The target is dTDP-4-dehydrorhamnose 3,5-epimerase from Actinomycetes.

Target sequence: MPFPAHGSSPTQHADARGVFFEWFTDREFTGLAGHRFDLRQANCSVSGAGVLRGLHFAQLPPGQAKYVTCVSGSVFDVVVDIRVGSPTYGRWDAVLLDARDRRSVYLAAGLAHGFVALQDDSTVMYLCSAEYDPQREHTISATDPAIGIDWPDDHPLVVSERDRDAPTLAEVRAAGLLPAWDQT

Starting antibody Fv, with VH and VL each numbered sequentially: VH: QVQLVQSGGGVVQPRRSLRLSCAASGFTFSDYDMHWVRQAPGKGLEWVAVIGSGGYTTYYADSVKGRFTVSRDNSKNTLYLQMNSLRAEDTSVYYCARGAGGKFPFLLSESYLDTWGQGTLVTVSS VL: QPVLTQPPSASGSPGQRVTISCSGSSSKIAKRPINWYQQLPGTAPKLLIYSNNKRPSGVPDRFSGSKSGTSASLAISGLQSEDEAVYYCAAAEITSTIYIVFGGGTKLTVL

Here is the predicted structure of the unmutated complex.
Amino acid sequence: MPFPAHGSSPTQHADARGVFFEWFTDREFTGLAGHRFDLRQANCSVSGAGVLRGLHFAQLPPGQAKYVTCVSGSVFDVVVDIRVGSPTYGRWDAVLLDARDRRSVYLAAGLAHGFVALQDDSTVMYLCSAEYDPQREHTISATDPAIGIDWPDDHPLVVSERDRDAPTLAEVRAAGLLPAWDQT
Amino acid sequence: QVQLVQSGGGVVQPRRSLRLSCAASGFTFSDYDMHWVRQAPGKGLEWVAVIGSGGYTTYYADSVKGRFTVSRDNSKNTLYLQMNSLRAEDTSVYYCARGAGGKFPFLLSESYLDTWGQGTLVTVSS
Amino acid sequence: QPVLTQPPSASGSPGQRVTISCSGSSSKIAKRPINWYQQLPGTAPKLLIYSNNKRPSGVPDRFSGSKSGTSASLAISGLQSEDEAVYYCAAAEITSTIYIVFGGGTKLTVL
């Protein structure tokens, strides 16, 4: 079963003034995902080199899909399949997002997301299919050895107290908070 | 069908320059990351460089950083490797190769080379 | 830089099964999906196996890949004389950069 995360690269139009590109269009997204993106919120973060954010997910229903790009700097962007019963449960994958090729990654609802900034002033923008709900959004330990994410070690990691103290994938599963694969 | 056809090799003296070309056909070139891989005579494969599908993102092996430049012209379906300050240890067959993934690439799990050019010999000899 | 280690040679008789191993020098590279390339004498490499065990279109099913923990294997059943080649394992790594690591290669001789 495919992992429901997909990369995308925009066409970039450069001239003496700079560059123009369409980093999200309904047509390209629908071709990539097979459905329209139900935009409810757009977020932006600015992070120094070595800042790690995540892993974050939202409970289903409704969950939260994300369309993520890096508009300045670069990040090591990670997706984790946390859907109980999935053939890829507990597996992770990654993409480098930068302000050069200006790639995006789409995460369907039911995945966990995190990243580490590789440069100062790394600016991540992402579209969300649900507004923030603190009762339904949770954190999983980014360093959980059962997931085994190989975070870049170019800089000492800087992690918020909440993200550092986050439970493991197994603990979140035991708490009944993970999405089920048959729901997604 | 999918083809990568290389040109531009030859014999050059140390500290000189050479430019390799790799012409693509049979696929939408601008959808794919492109790589250079080299093989010294009688030796194994060594990865050299990658350029992203848009032509902006580049990464290099430490052995060539600062001396080699990978580029592409998506309007001409052509990949290039500019090799400056050549050394005897750069003597190799150079291969261009297409990264997997296509239009909807490239989580880390899709970072393999699915189509290779025929190879171009570069000999650095005084 | 991480290293993928392969035996330098392997051999088998026609019709037999041969395996070629690949192991990583660090826990990072050892965990990556392994790809396999075949290089016939005097030719460019060709993708043989990707993502540990998947075959591209056109590769016979007598070629198979597997991975157990940090050790990967390429198996060739029903060995044929045209299988005489050098076989490379490879993995991609992402840190603050992207690169590909190749094993040293295994020269397969068909007896």

All structures and binding changes described here are computed predictions, not laboratory measurements.

What happens on changing VH phenylalanine 104 to isoleucine? In the starting design, our first reference, this CDR-H3 residue rests against target Leu32. The mutant scores above the start and becomes the reference. Isoleucine lies against target Ala5 and His6 instead, while the backbones of VH Gly54 and Gly55 gain hydrogen bonds to target Asp101. The smaller side chain may let the loops settle differently.

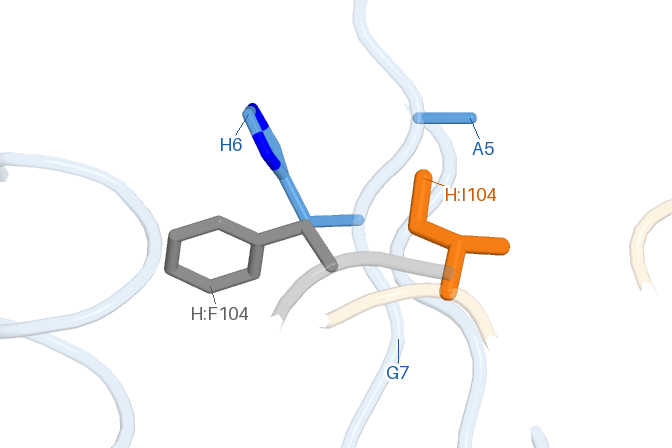
VH phenylalanine 104 (gray, overlaid on the new pose) to isoleucine (orange), with target Ala5, His6 and Gly7 (blue). Dashes in these pictures mark polar contacts in a single prediction; the text follows the consensus of the predictions, so the two can differ.

How does VH leucine 107 to phenylalanine fare, at a CDR-H3 position touching target Asp93? Computed binding goes down. The ring also reaches target Ala94, Val95 and Val105, but VH Ser53 and Gly54 lose hydrogen bonds. Extra contact in one loop seems to come at another's expense.

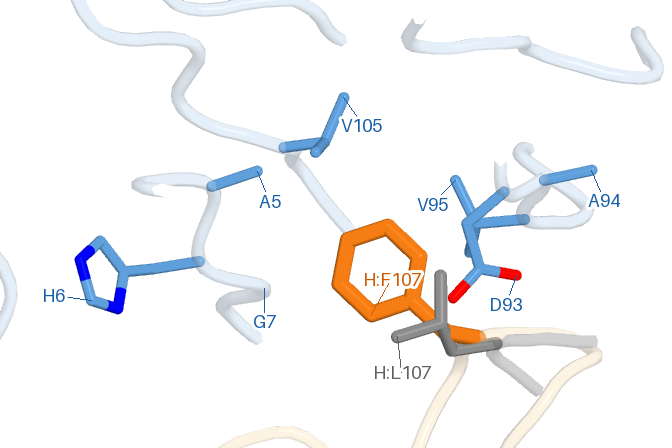
VH leucine 107 to phenylalanine, with target Asp93, Ala94, Val95 and Val105.

VL Ile98, in CDR-L3, sits against target Leu96. What follows from changing this isoleucine to tyrosine? The mutant scores far below the reference. Tyrosine finds no stable contact, and VH residues 53 to 55 lose their backbone hydrogen bonds to target Asp101. The long ring with its polar tip probably fits poorly where a compact hydrophobic group sat.

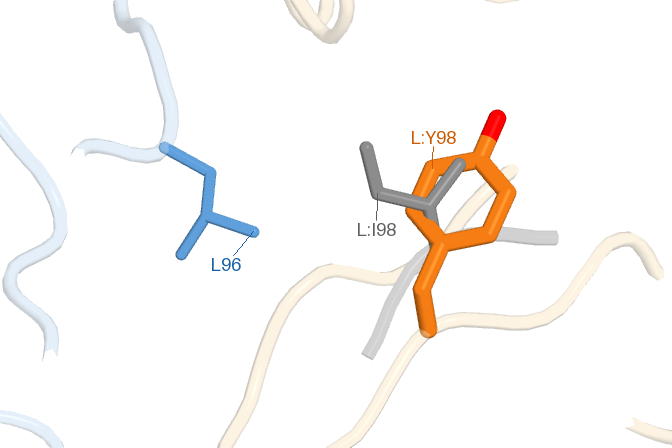
VL isoleucine 98 to tyrosine, with target Leu96.

What if VH tyrosine 56 to lysine is paired with VH lysine 103 to leucine? The CDR-H2 tyrosine lies against target Gln12, Arg100 and Asp101, and the CDR-H3 lysine shares a backbone hydrogen bond with target Gly7. The pair is predicted to weaken binding. VH Lys56 misses target Gln12, and VH Leu103 only grazes target Gly7. Either loss could be responsible.

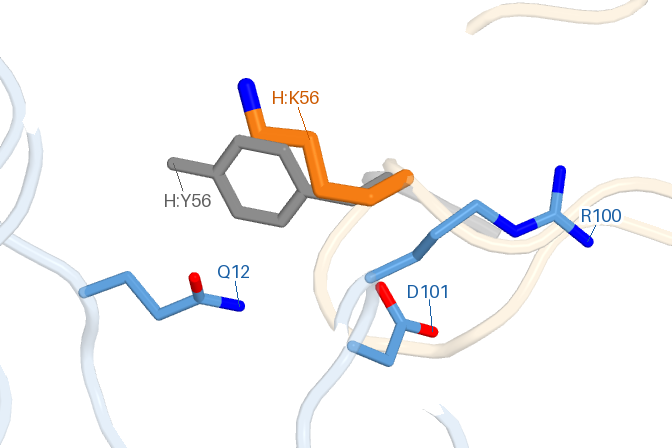
VH tyrosine 56 to lysine, with target Gln12, Arg100 and Asp101.

In CDR-H3, VH Phe106 leans on target Arg103. What does changing this phenylalanine to leucine do? Computed binding drops. Leucine only brushes target Val95 and Arg103, and several CDR-H2 backbone bonds to target Asp101 disappear. A flat ring may offer arginine a better surface than a branched chain does.

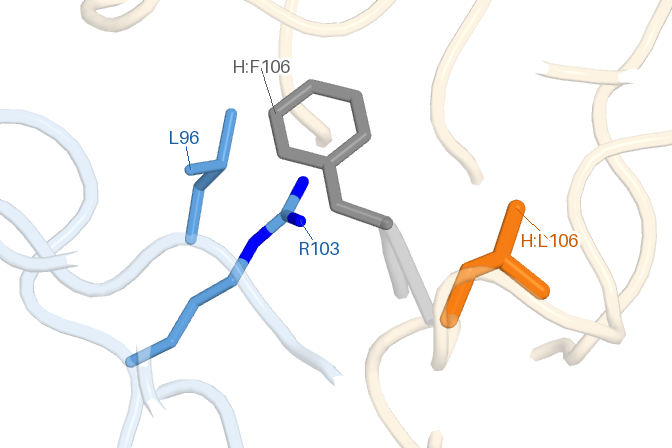
VH phenylalanine 106 to leucine, with target Leu96 and Arg103.

What about VH tyrosine 59 to glutamate together with VH phenylalanine 106 to isoleucine? The tyrosine, in CDR-H2, contacts target Leu96 and hydrogen-bonds to Arg100, while the phenylalanine meets target Arg103. This mutant scores far below the reference. Glutamate makes no lasting contact, and isoleucine hardly reaches target Ala94 and Val95. A charge beside a leucine is plausibly costly, though the substitutions' effects cannot be separated.

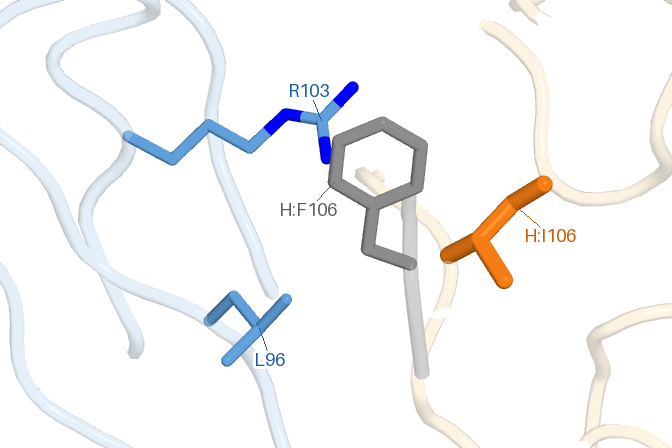
VH phenylalanine 106 to isoleucine, with target Leu96 and Arg103.

How do VH aspartate 33 to alanine and VH serine 109 to asparagine work together? The CDR-H1 aspartate forms a salt bridge with target Arg103, and the CDR-H3 serine hydrogen-bonds to target Asp93. Computed binding falls steeply. The complex can no longer be placed reliably, so new contacts cannot be read. Losing the charge pair is a reasonable suspect, but the bulkier asparagine could also contribute.

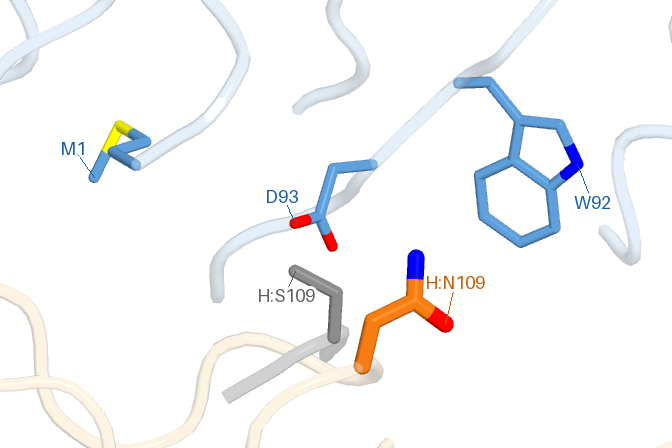
VH serine 109 to asparagine, with target Met1, Trp92 and Asp93.

The backbone of VH Gly54, in CDR-H2, hydrogen-bonds to target Asp101. What comes of changing this glycine to glutamine? The substitution is predicted to weaken binding greatly. Glutamine merely skims target Ser9, Pro10, Thr11 and Asp101, and the backbone bond is lost, along with those of both neighbors. The loop probably needs glycine's small size or flexibility to approach the aspartate.

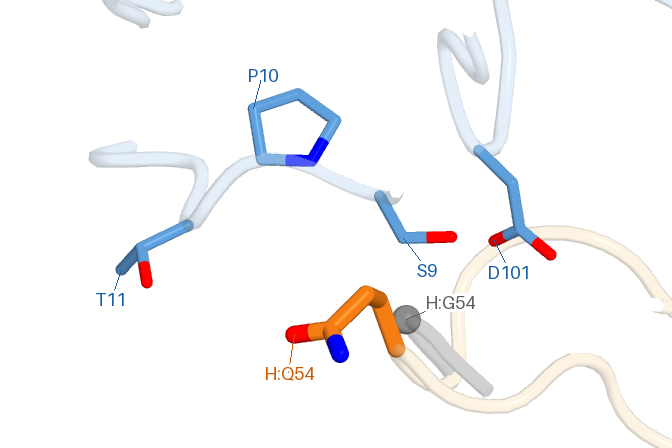
VH glycine 54 to glutamine, with target Ser9, Pro10, Thr11 and Asp101.

What if VH glycine 52 to phenylalanine accompanies VH leucine 107 to phenylalanine? The CDR-H2 glycine scarcely reaches target Asp101 and Arg103, and the leucine touches target Asp93. Computed binding goes up, and both substitutions enter the reference. VH Phe52 contacts target Leu96, Asp101 and Arg103, while VH Phe107 spreads over target Met1, Asp93, Ala94, Val95 and Val105. Since VH Phe107 alone scored lower, the substitution at 52 makes the difference in this pairing, probably by filling a gap.

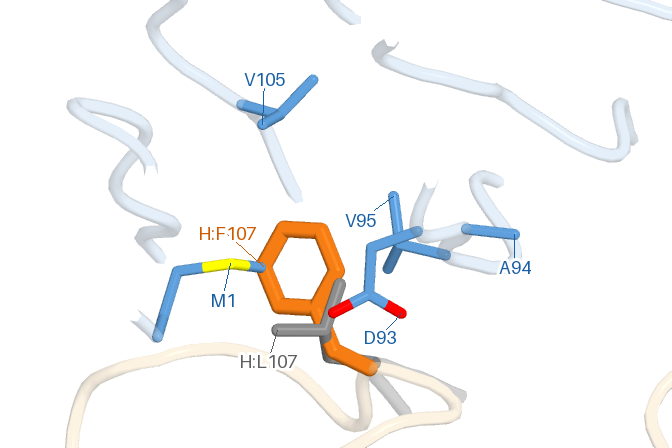
VH leucine 107 to phenylalanine, with target Met1, Asp93, Ala94, Val95 and Val105.

What results from VH tyrosine 56 to serine plus VH tyrosine 59 to arginine? The first ring covers target Gln12, Arg100 and Asp101, and the second meets target Leu96. The mutant lands far below the reference in score. Serine keeps a backbone bond to target Asp101 but packs only against Arg100, and the new arginine makes little contact with target Leu96. Lost aromatic surface at either position could explain the drop.

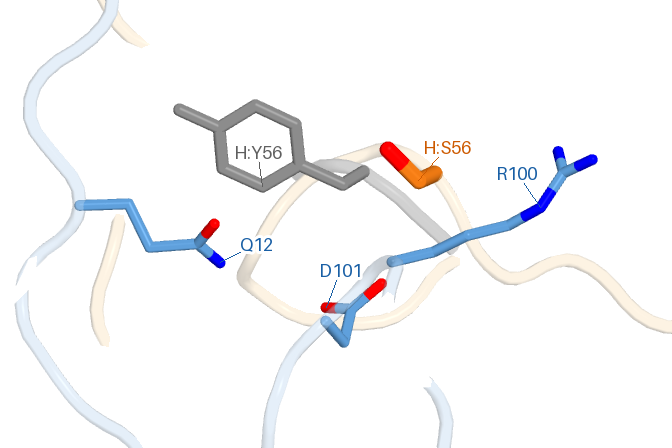
VH tyrosine 56 to serine, with target Gln12, Arg100 and Asp101.

VH Phe52 now touches target Leu96, Asp101 and Arg103. How does changing this phenylalanine to leucine turn out? It is predicted to strengthen binding, and the mutant becomes the reference. Leucine still meets target Asp101 and Arg103, VH Ser53 gains a hydrogen bond to that arginine, and VL Lys31 gains a salt bridge with target Asp150. A medium-sized side chain may fill the gap while leaving room for polar contacts to form.

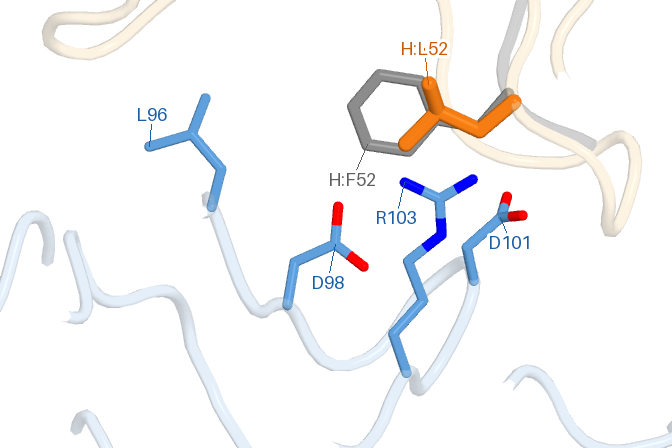
VH phenylalanine 52 to leucine, with target Leu96, Asp98, Asp101 and Arg103.

What is the effect of VL serine 96 to leucine? This CDR-L3 serine touches target Leu118 and hydrogen-bonds to Asp154. Computed binding goes down sharply. Leucine presses against target Asp154 without the hydrogen bond, and VL Lys31 loses its salt bridge. Covering a carboxylate with a nonpolar group is likely unfavorable.

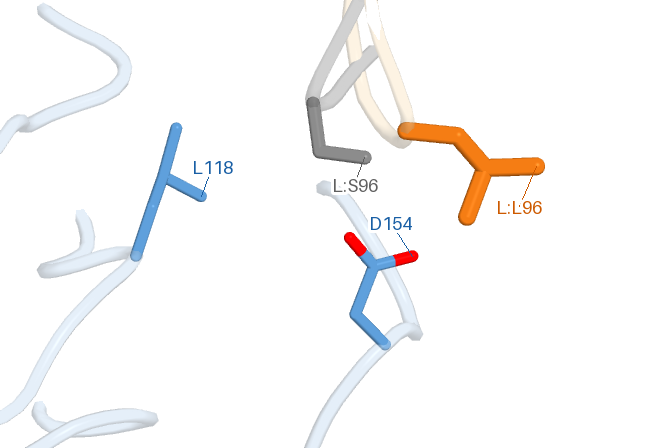
VL serine 96 to leucine, with target Leu118 and Asp154.

How does VH tyrosine 56 to aspartate compare, given the ring's contacts with target Gln12, Arg100 and Asp101? It scores far below the reference. Aspartate makes only glancing contact with those residues, and neighboring VH Thr57 loses part of its hold on target Asp101. Lost ring surface, perhaps compounded by repulsion between the aspartates, would fit this result and the earlier lysine and serine mutants.

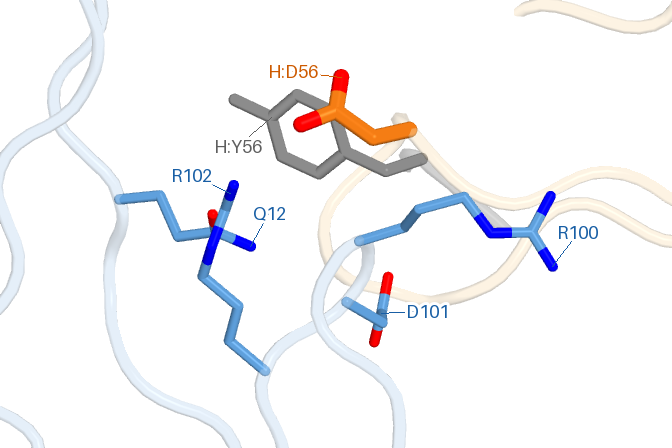
VH tyrosine 56 to aspartate, with target Gln12, Arg100, Asp101 and Arg102.

VH Leu108, in CDR-H3, rests on target Trp92, and its backbone hydrogen-bonds to target Asp93 and Ala94. What if this leucine becomes tryptophan? The substitution is predicted to weaken binding. Tryptophan contacts target Trp92 and Asp93, but the bond to Ala94 goes, and VH Phe107 and Glu110 lose contacts with target Met1. The extra bulk may shift the loop along the target strand.

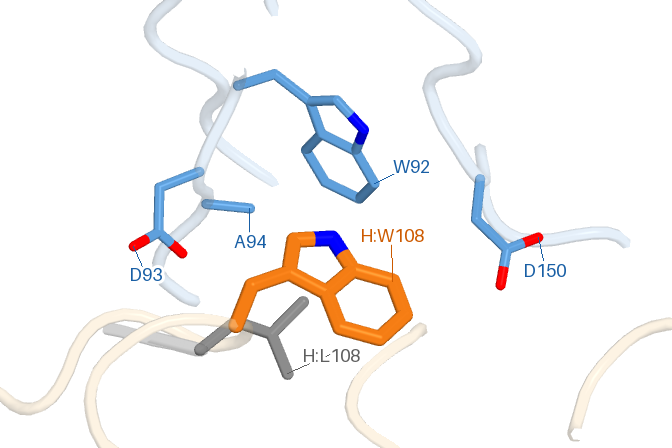
VH leucine 108 to tryptophan, with target Trp92, Asp93, Ala94 and Asp150.

What do VH threonine 57 to glycine and VH proline 105 to alanine do in combination? The CDR-H2 threonine hydrogen-bonds to target Asp98 and Asp101, and the CDR-H3 proline nestles against target Gly7, Val95 and Arg103. Computed binding falls a long way. Glycine only grazes target Arg100 and Asp101, and alanine has no consistent partner. Both substitutions remove contacts and probably loosen their loops, so neither can be singled out.

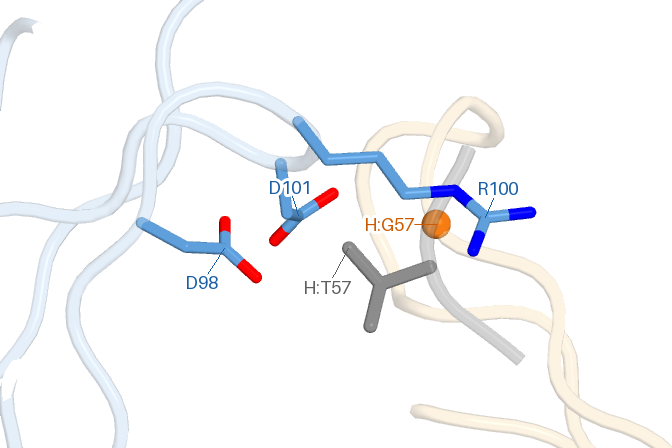
VH threonine 57 to glycine, with target Asp98, Arg100 and Asp101.

And VH phenylalanine 106 to asparagine with VL isoleucine 94 to threonine? In the current reference the phenylalanine only brushes target Ala94, Val95 and Arg103, while the CDR-L3 isoleucine sits against target Phe76 and Leu96. The pair is predicted to weaken binding substantially. Asparagine's contacts are as faint as the ring's were, and threonine largely loses the hydrophobic patch. That points toward the VL substitution, without isolating it.

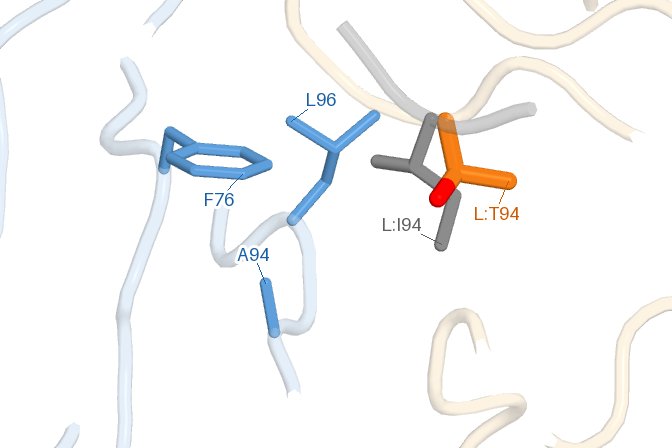
VL isoleucine 94 to threonine, with target Phe76, Ala94 and Leu96.

VH Ser109 hydrogen-bonds to target Asp93 through both side chain and backbone. What happens when this serine becomes glycine? The mutant scores about level with the reference, which keeps its serine. Glycine preserves the backbone bond, suggesting that the hydroxyl adds little.

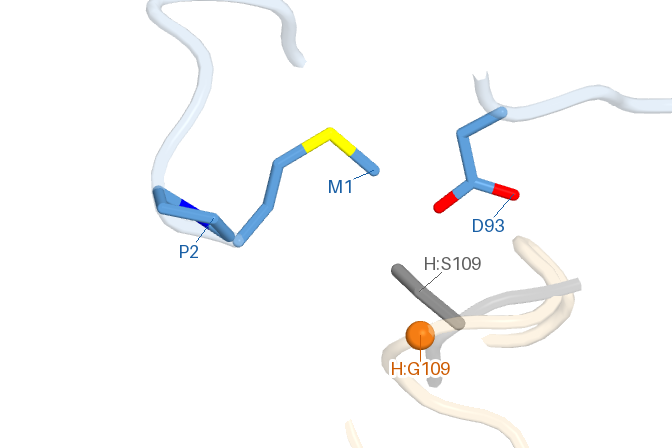
VH serine 109 to glycine, with target Met1, Pro2 and Asp93.

The best design overall carries VH glycine 52 to leucine, VH phenylalanine 104 to isoleucine and VH leucine 107 to phenylalanine. It scores far above the start, and its interface is predicted with confidence.

Final design: VH: QVQLVQSGGGVVQPRRSLRLSCAASGFTFSDYDMHWVRQAPGKGLEWVAVILSGGYTTYYADSVKGRFTVSRDNSKNTLYLQMNSLRAEDTSVYYCARGAGGKIPFFLSESYLDTWGQGTLVTVSS VL: QPVLTQPPSASGSPGQRVTISCSGSSSKIAKRPINWYQQLPGTAPKLLIYSNNKRPSGVPDRFSGSKSGTSASLAISGLQSEDEAVYYCAAAEITSTIYIVFGGGTKLTVL

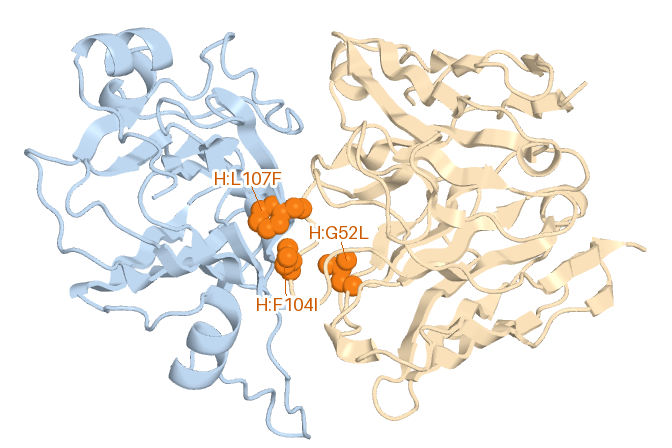
The whole final complex, with the target pale blue, the binder pale orange and the substituted side chains as orange spheres.

The predictions favor a binder that fits CDR-H2 closely around target Asp101 and Arg103. In VH, that means a medium hydrophobic side chain at 52, glycine at 54 and tyrosine at 56. Aspartate at VH 33, threonine at 57 and tyrosine at 59 also look worth keeping, though each was changed only alongside another residue.

Along the target strand from Trp92 to Leu96, they favor backbone hydrogen bonds from VH Leu108 and a small residue at VH 109. Earlier in that loop, isoleucine is preferred to phenylalanine at VH 104, and phenylalanine to leucine at 106. VH Phe107 was retained only in company with a larger residue at 52. In VL, the predictions favor isoleucines at 94 and 98 against the hydrophobic patch around target Leu96, and a small hydrogen-bond donor at VL 96 facing target Asp154.

They disfavor extra bulk at VH 54, VH 108 and VL 98, charged or small replacements for the CDR-H2 tyrosines, and a nonpolar group against target Asp154. Added contact at one position is no guarantee of stronger predicted binding, especially when hydrogen bonds are lost elsewhere.